The starting design was a 121-residue nanobody set against a DUF1642 domain-containing protein from Lactobacillaceae, where it sat across a helix and a stretch of strand and loop near the C-terminus.

Target sequence: MPDDLPVIPMAAGDEIEIAKMRGQSIIELLEPLYSTDTLKTSQSVTGVWTWAVDHSDTFARAWLLGVWRVEETGEIVKLEAEK

Starting nanobody: QVQLQESGGGVVGPGGSLRLACAFSGRTSSVSVVAWFRQTPGEERDFVAAIKWGSGRTSYGDFVEGRFTITRDNAKNTVNLQMNFLKPEDTADYYCAAGAGLRGEPSRTYWGQGTQVTVSS

Predicted structure:
């Protein structure tokens, strides 16, 4: 096992998995967190998005790799690459 | 490896409600996320809603605007989409999709065959 897999909270991995199934880009996923004309307070009150902002490099690595270790359980999640 | 069957489509008037169901079978323990999409002729599929099987975390397309609710029933291996305040622009084929993969395998996306929702004025 590579020892540099990103380690992310389960909620963060859930959001990546859902966003990739939706076909979102990482920019679309993160846009509500940084936009001044959205409901930023509702986004900023969820712990996963606070974590993602504070650990954005780790979050982005998990997104790009499509594989990560779940912090709470130690399980590895790997998504099949799309064509 | 996972089969999906949608049901609950039909014809309803504006402002009406419908409840769609997606039953999955096969290697059901491998399902990690279930989603609904919709498609009108000549258009690309639109994301409607998703639910993570384990955590229950949900996500909705912007056009839903609080009108739809996705829920799961672990015992029956089903996901439901409660659709309220339906508008004519909600008319579409609605598709269930599942992301599934056993531990150690990459997750893959499986699709159902669709159920038609028609909102006629």
């Amino acid at each position: 096992m590579p020892d540099d897999l990103p380690v992310i909270p389960m909620a963060a991995g859930d959001e990546i998995e859902i966003a990739k199934m939706r076909g979102q880009s990482i920019i679309e996923l993160l846009e509500p967190l940084y936009s001044t004309d959205t409901l930023k307070t509702s986004q900023s009150v969820t712990g996963v998005w606070t974590w993602a902002v504070d650990h954005s490099d780790t979050f982005a690595r998990a997104w790009l790799l499509g594989v990560w270790r779940v912090e709470e359980t130690g399980e590895i999640v790997k998504l099949e690459a799309e064509k | 490896q996972v089969q999906l069957q949608e049901s609950g489509g039909g014809v309803v008037g504006p402002g009406g409600s419908l409840r769609l169901a997606c039953a999955f079978s096969g290697r059901t323990s491998s399902v990690s996320v279930v989603a609904w999409f919709r498609q009108t002729p000549g258009e690309e599929r639109d994301f409607v809603a998703a639910i993570k099987w384990g955590s229950g975390r949900t996500s909705y397309g912007d056009f839903v605007e609080g009108r739809f609710t996705i829920t799961r029933d672990n015992a029956k291996n089903t996901v439901n989409l409660q659709m309220n305040f339906l508008k004519p622009e909600d008319t579409a084929d609605y598709y269930c999709a599942a992301g599934a993969g056993l531990r150690g395998e990459p997750s893959r996306t499986y699709w159902g065959q669709g159920t038609q929702v028609t909102v006629s004025s």

All structures here were computed models, and every binding outcome was a prediction drawn from them, not a measurement. Residues are numbered sequentially along each chain, not by an antibody scheme.

The target helix offered an acidic patch of Asp14, Glu15 and Glu17, which the binder met with salt bridges from Lys52 and Arg57 and hydrogen bonds from Ser32 and Ser55. Further along, the binder's Ala50 lay against target Ile18, its Val33 and Phe37 against target Met21, and its Phe47 and Ser59 beside target Arg22. CDR3 residues Pro106, Ser107 and Arg108 ran along the second patch, target Lys78 to Glu80. This design was the first lead.

In trial 1, valine in place of Thr109 in CDR3 left the predicted affinity essentially unchanged. Threonine had only grazed target Met21, whereas valine, with a methyl replacing the hydroxyl, packed against it. The added nonpolar contact brought no clear gain, and the mutation was not kept.

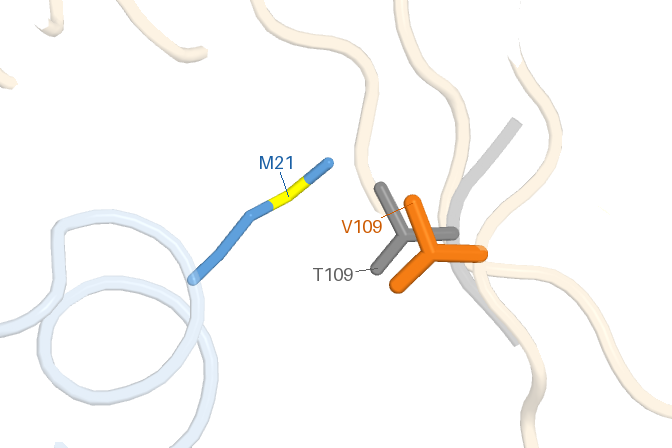
Valine in place of Thr109 beside target Met21, with the old side chain gray, the new one orange and the target blue. The close-ups each come from a single predicted structure, whose polar contacts are dashed; the text goes by what most predictions agree on, which may be fewer bonds.

For trial 2, with serine in place of Arg57 in CDR2, and glutamine in place of Gly99 and tyrosine in place of Arg108 in CDR3, modelled association was strongly disfavored relative to the current lead. The variant could not be placed reliably. Removing the arginines that had paired with target Glu15 and Glu80 was a plausible cause, though glutamine near target Met21 may have contributed.

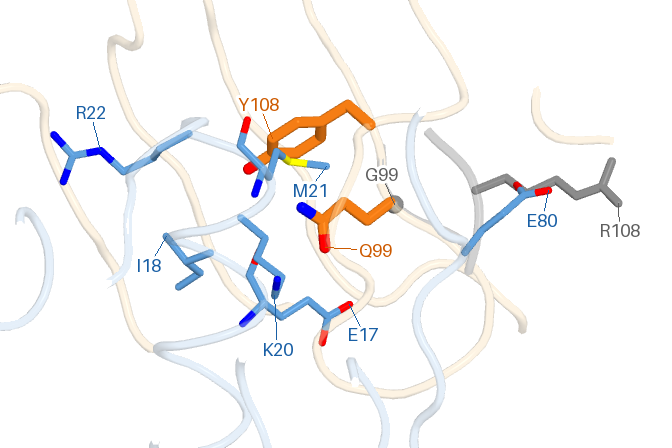
Tyrosine in place of Arg108 and glutamine in place of Gly99, overlaid on the earlier design's pose near target Glu17, Met21 and Glu80.

The trial 3 variant, with isoleucine in place of Arg57, tyrosine in place of Ser107 and glutamine in place of Arg108, was expected to bind more weakly than the current lead. Its pose was also uncertain. The same two positive charges were gone, and a bulky ring may have disturbed the backbone hydrogen bonds that Ser107 had made with target Lys78 and Glu80.

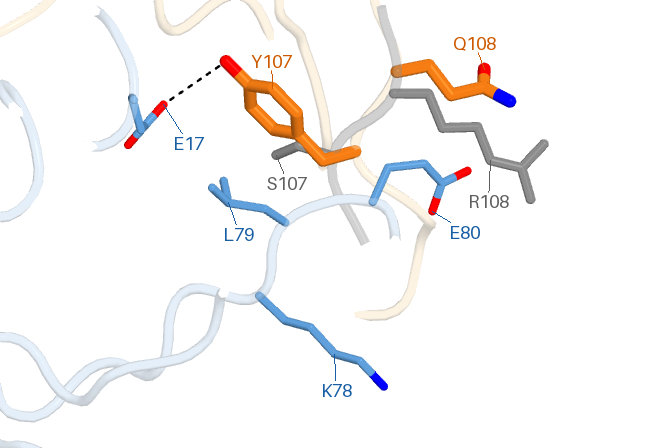
Tyrosine in place of Ser107 and glutamine in place of Arg108, with target Lys78, Leu79 and Glu80.

Trial 4 put aspartate in place of Ser55, asparagine in place of Ser59 and valine in place of Gly99, and predicted affinity was severely compromised. The two CDR2 serines had hydrogen-bonded to target Asp14 and Arg22, respectively. A new carboxylate beside target Asp14 could have been repelled, but without a trustworthy pose this remained a guess.

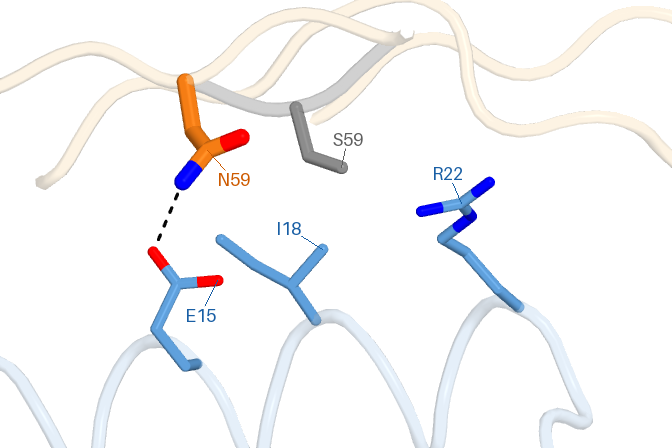
Asparagine in place of Ser59, with target Glu15, Ile18 and Arg22.

In trial 5, arginine in place of Gly99, tyrosine in place of Gly101 and glycine in place of Ser107, all in CDR3, yielded a binder predicted to be tighter. Where two glycines had offered almost nothing, Arg99 packed against target Glu17 and Met21, while Tyr101 hydrogen-bonded to target Glu17 and lay against it, Val77 and Leu79. Tyrosine suited this mixed surface, with a hydroxyl for the acid and a ring for the nonpolar side chains.

Gly107 retained only the backbone bond to target Lys78, and some CDR2 contacts slipped, although the binder's Tyr60 gained a backbone hydrogen bond to target Arg22. The larger side chains probably outweighed the losses, but no mutation was tested alone. All three were carried forward in the new lead.

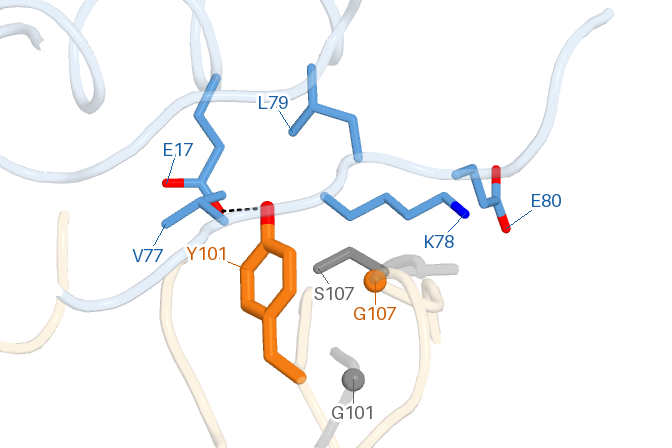
Glycine in place of Ser107 and tyrosine in place of Gly101, with target Glu17 and Val77 to Glu80.

In trial 6, threonine in place of Ala35 in CDR1, alanine in place of Arg99 and tryptophan in place of Pro106 sharply decreased the computed affinity. Thr35 largely gave up alanine's packing against target Met21, and Ala99 no longer reached target Glu17. Trp106 spread over target Val67, Lys78, Leu79 and Ala81 but left Glu80. Even a new salt bridge from binder Asp62 to target Arg22 did not rescue the combination.

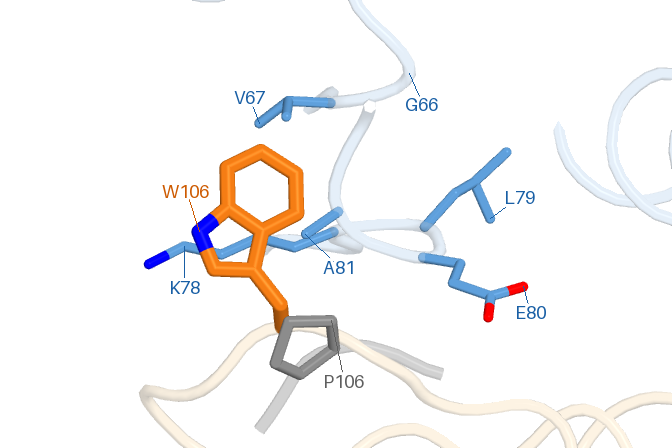
Tryptophan in place of Pro106, with target Val67 and Lys78 to Ala81.

For trial 7, with isoleucine in place of Ala35, lysine in place of Tyr101 and asparagine in place of Pro106, predicted association was much less favorable than for the current lead. No dependable pose emerged. Losing the ring against target Val77 and Leu79, crowding target Met21 or loosening CDR3 could each have mattered.

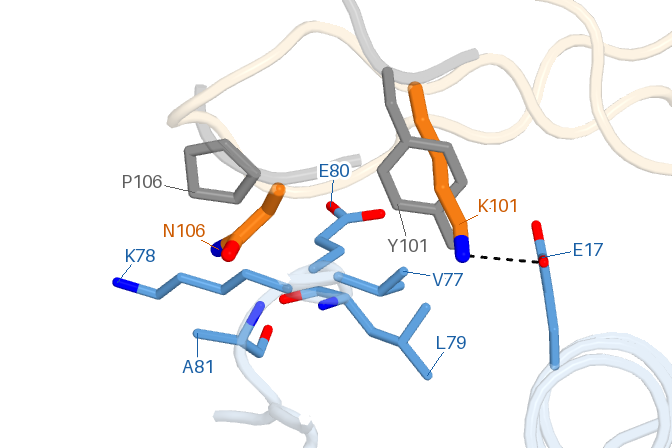
Asparagine in place of Pro106 and lysine in place of Tyr101, with target Glu17 and Val77 to Ala81.

The trial 8 variant, with lysine in place of Arg57, glutamate in place of Pro106 and asparagine in place of Thr109, was expected to bind far more weakly. The contacts did not explain this: Lys57 kept the salt bridge to target Glu15, Glu106 still packed against target Lys78 and Glu80, and Asn109 remained marginal. An acid beside target Glu80, or the loss of proline's rigidity, may have been costly.

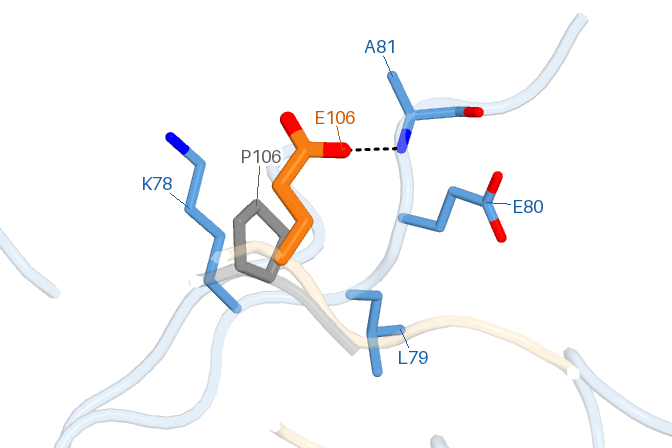
Glutamate in place of Pro106, with target Lys78 to Ala81.

Trial 9 put tryptophan in place of each of Val33, Ser55 and Ser59, across CDR1 and CDR2, and modelled affinity was compromised. Trp33 hydrogen-bonded to target Glu17 and Trp59 to target Glu15, both with added packing, while Trp55 found no steady partner. However, the binder's Ala35 and Arg99 lost their hold on target Met21, suggesting that this much bulk displaced existing contacts.

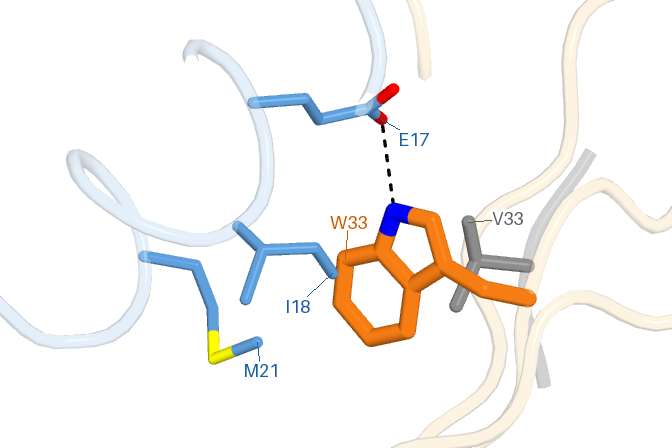
Tryptophan in place of Val33, with target Glu17, Ile18 and Met21.

In trial 10, methionine in place of Ala98 in CDR3 yielded a binder predicted to be looser. Neither side chain made steady contact with the target, so the effect was presumably indirect. Neighboring Arg99 stopped packing against target Met21, which hinted at a shifted loop, although contacts with target Ile18 and Arg22 appeared elsewhere.

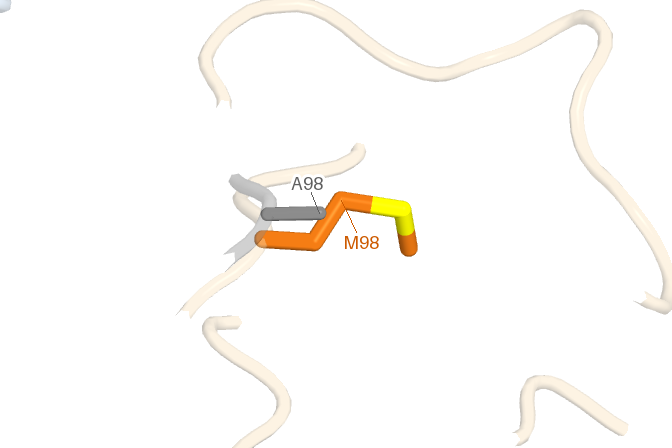
Methionine in place of Ala98, with no target residue near enough to draw.

In trial 11, arginine in place of Ser32 in CDR1, histidine in place of Gly107 and glutamate in place of Arg108 greatly decreased the predicted affinity. The variant had no convincing placement. Ser32 had hydrogen-bonded to target Glu17 and Gly107 to the backbone of target Lys78, and larger residues may not have fitted. Arg108 had no steady contact in the current lead, but reversing its charge near target Glu80 could have introduced repulsion.

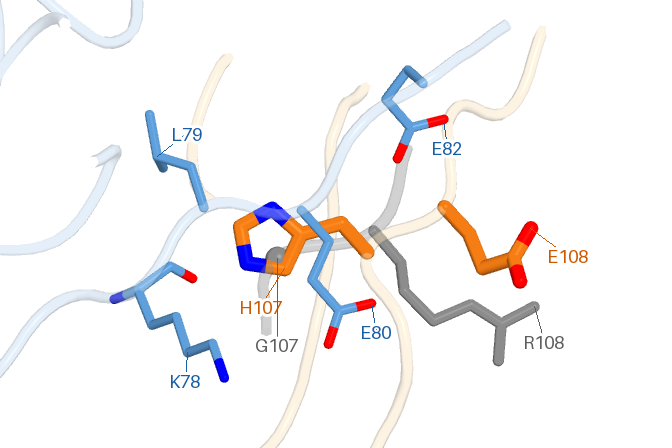
Histidine in place of Gly107 and glutamate in place of Arg108, with target Lys78, Leu79, Glu80 and Glu82.

For trial 12, with arginine in place of Gly54 in CDR2, glycine in place of Pro106 and phenylalanine in place of Gly107, computed association was heavily disfavored. Again the pose was unresolved. Gly54 had made no lasting contact, so suspicion fell on CDR3, where a flexible residue followed by a bulky one may have upset the pairing with target Lys78.

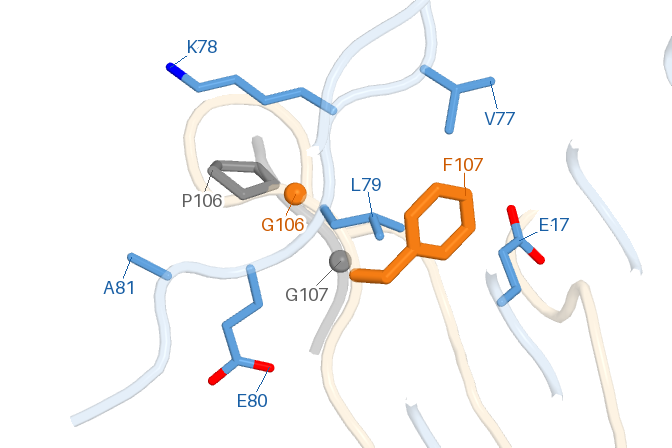
Phenylalanine in place of Gly107 and glycine in place of Pro106, with target Glu17 and Val77 to Ala81.

The trial 13 variant, with only asparagine in place of Pro106, was expected to bind more weakly than the current lead. Asparagine packed against target Leu79 and Glu80 and hydrogen-bonded to the former's backbone, but lost proline's contact with target Lys78. Since earlier replacements that kept this contact had also fared badly, albeit in combinations, proline probably helped by holding the loop's shape. The trial 5 design remained the current lead.

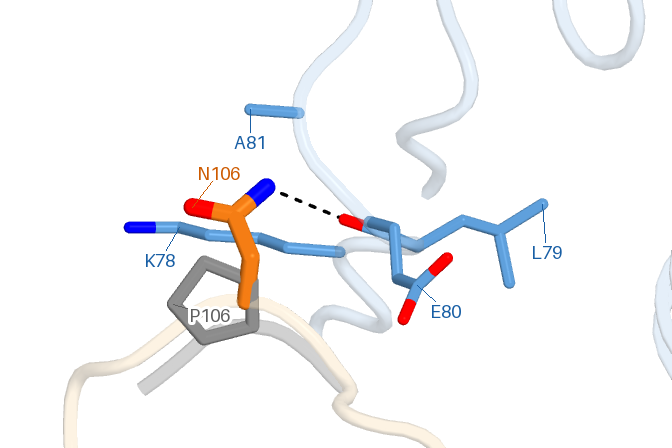
Asparagine in place of Pro106, with target Lys78 to Ala81.

Trial 14 put arginine in place of Trp53 in CDR2, with serine in place of Ala97 and valine in place of Thr109 in CDR3, and predicted affinity improved. Position 53 still made no steady contact and position 97 still only brushed target Met21, but Val109 packed against that methionine. Binder Arg99 reached target Leu79 and Gly107 gained a backbone bond to target Glu80, while binder Phe37 and Tyr60 lost contacts with the helix. Valine alone had been neutral in the starting design, so the gain may have depended on its companions or on the altered CDR3. All three mutations were kept.

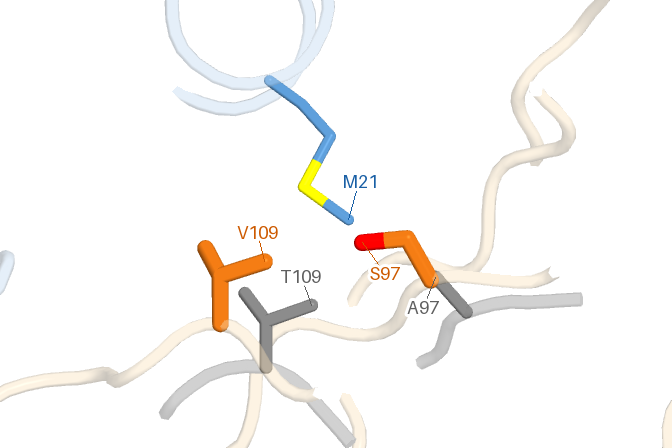
Valine in place of Thr109 and serine in place of Ala97, with target Met21.

In trial 15, tryptophan in place of Ser59 yielded a binder modelled as tighter than the current lead. Serine's hydrogen bond to target Arg22 gave way to packing against target Asp14 and Ile18 and a hydrogen bond to target Glu15. The indole apparently suited this site by offering both a broad nonpolar face and an NH donor. Framework Phe37 also settled against target Met21 and Arg22. The mutation was kept, and its success alone suggested that the other tryptophans, or the earlier background, had masked it in trial 9.

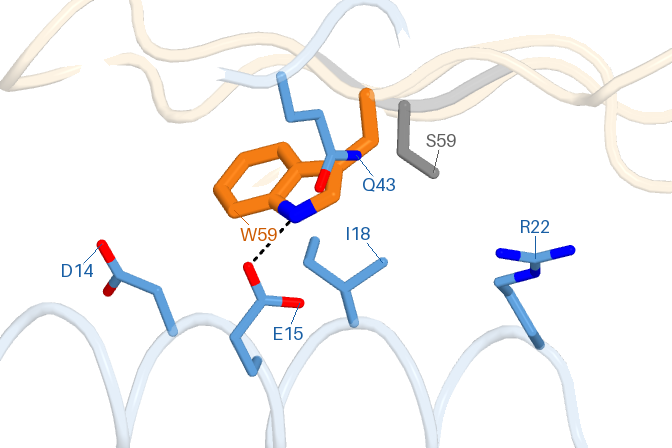
Tryptophan in place of Ser59, with target Asp14, Glu15, Ile18 and Arg22.

In trial 16, serine in place of Trp59, leucine in place of Arg99 and threonine in place of Val109 did not appreciably alter the predicted affinity. The two reversions surrendered packing on the target helix. Leu99 lost arginine's salt bridge and hydrogen bond to target Glu17, but still lay against it and Leu79, and added target Met21. Leucine may therefore have offset the reversions, though it was never tried alone. The current lead stood.

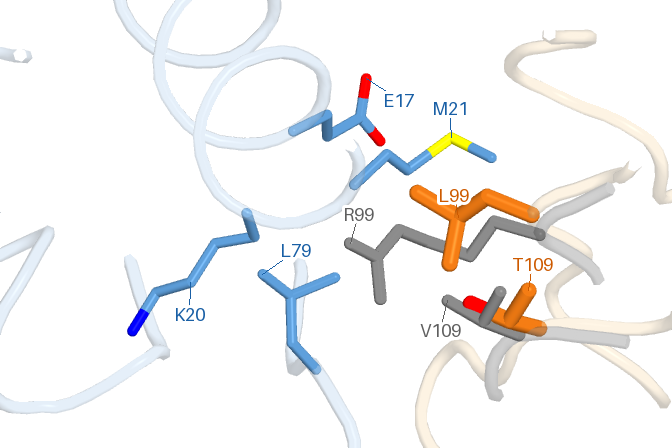
Leucine in place of Arg99 and threonine in place of Val109, with target Glu17, Lys20, Met21 and Leu79.

The best design overall came from trial 15 and differed from the start by Arg53, Trp59, Ser97, Arg99, Tyr101, Gly107 and Val109. It was predicted to bind far better than the starting nanobody, with moderate confidence in its modelled interface.

Final nanobody: QVQLQESGGGVVGPGGSLRLACAFSGRTSSVSVVAWFRQTPGEERDFVAAIKRGSGRTWYGDFVEGRFTITRDNAKNTVNLQMNFLKPEDTADYYCSARAYLRGEPGRVYWGQGTQVTVSS

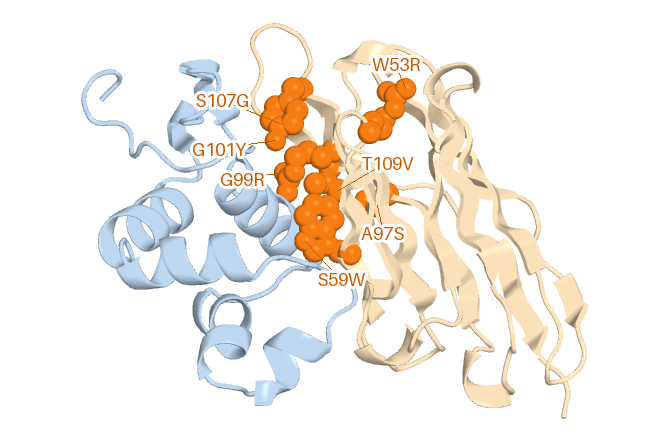
The whole final complex, with the target pale blue, the binder pale orange and side chains that differ from the start as orange spheres.

Taken together, the predictions favored a binder that held both the target's acidic helix and its strand. Target Asp14, Glu15 and Glu17 were matched by positive charges at binder positions 52 and 57, a small hydrogen-bonding residue at 32 and tryptophan at 59, the only gain isolated to one mutation. Target Met21 was surrounded by the binder's nonpolar Val33, Ala35, Phe37 and Val109. Between target Glu17 and Leu79, the favored designs carried tyrosine at 101 and arginine, or perhaps leucine, at 99. Along target Lys78 to Glu80, they had proline at 106, a small residue at 107 pairing backbone to backbone, and arginine at 108.

The predictions argued directly against asparagine at binder position 106 and methionine at 98. On the weaker evidence of combined mutations, they also disfavored other replacements for that proline, bulk at 107, larger residues at 35, removing the arginines at 57 and 108 together, and placing acids beside the target's own carboxylates.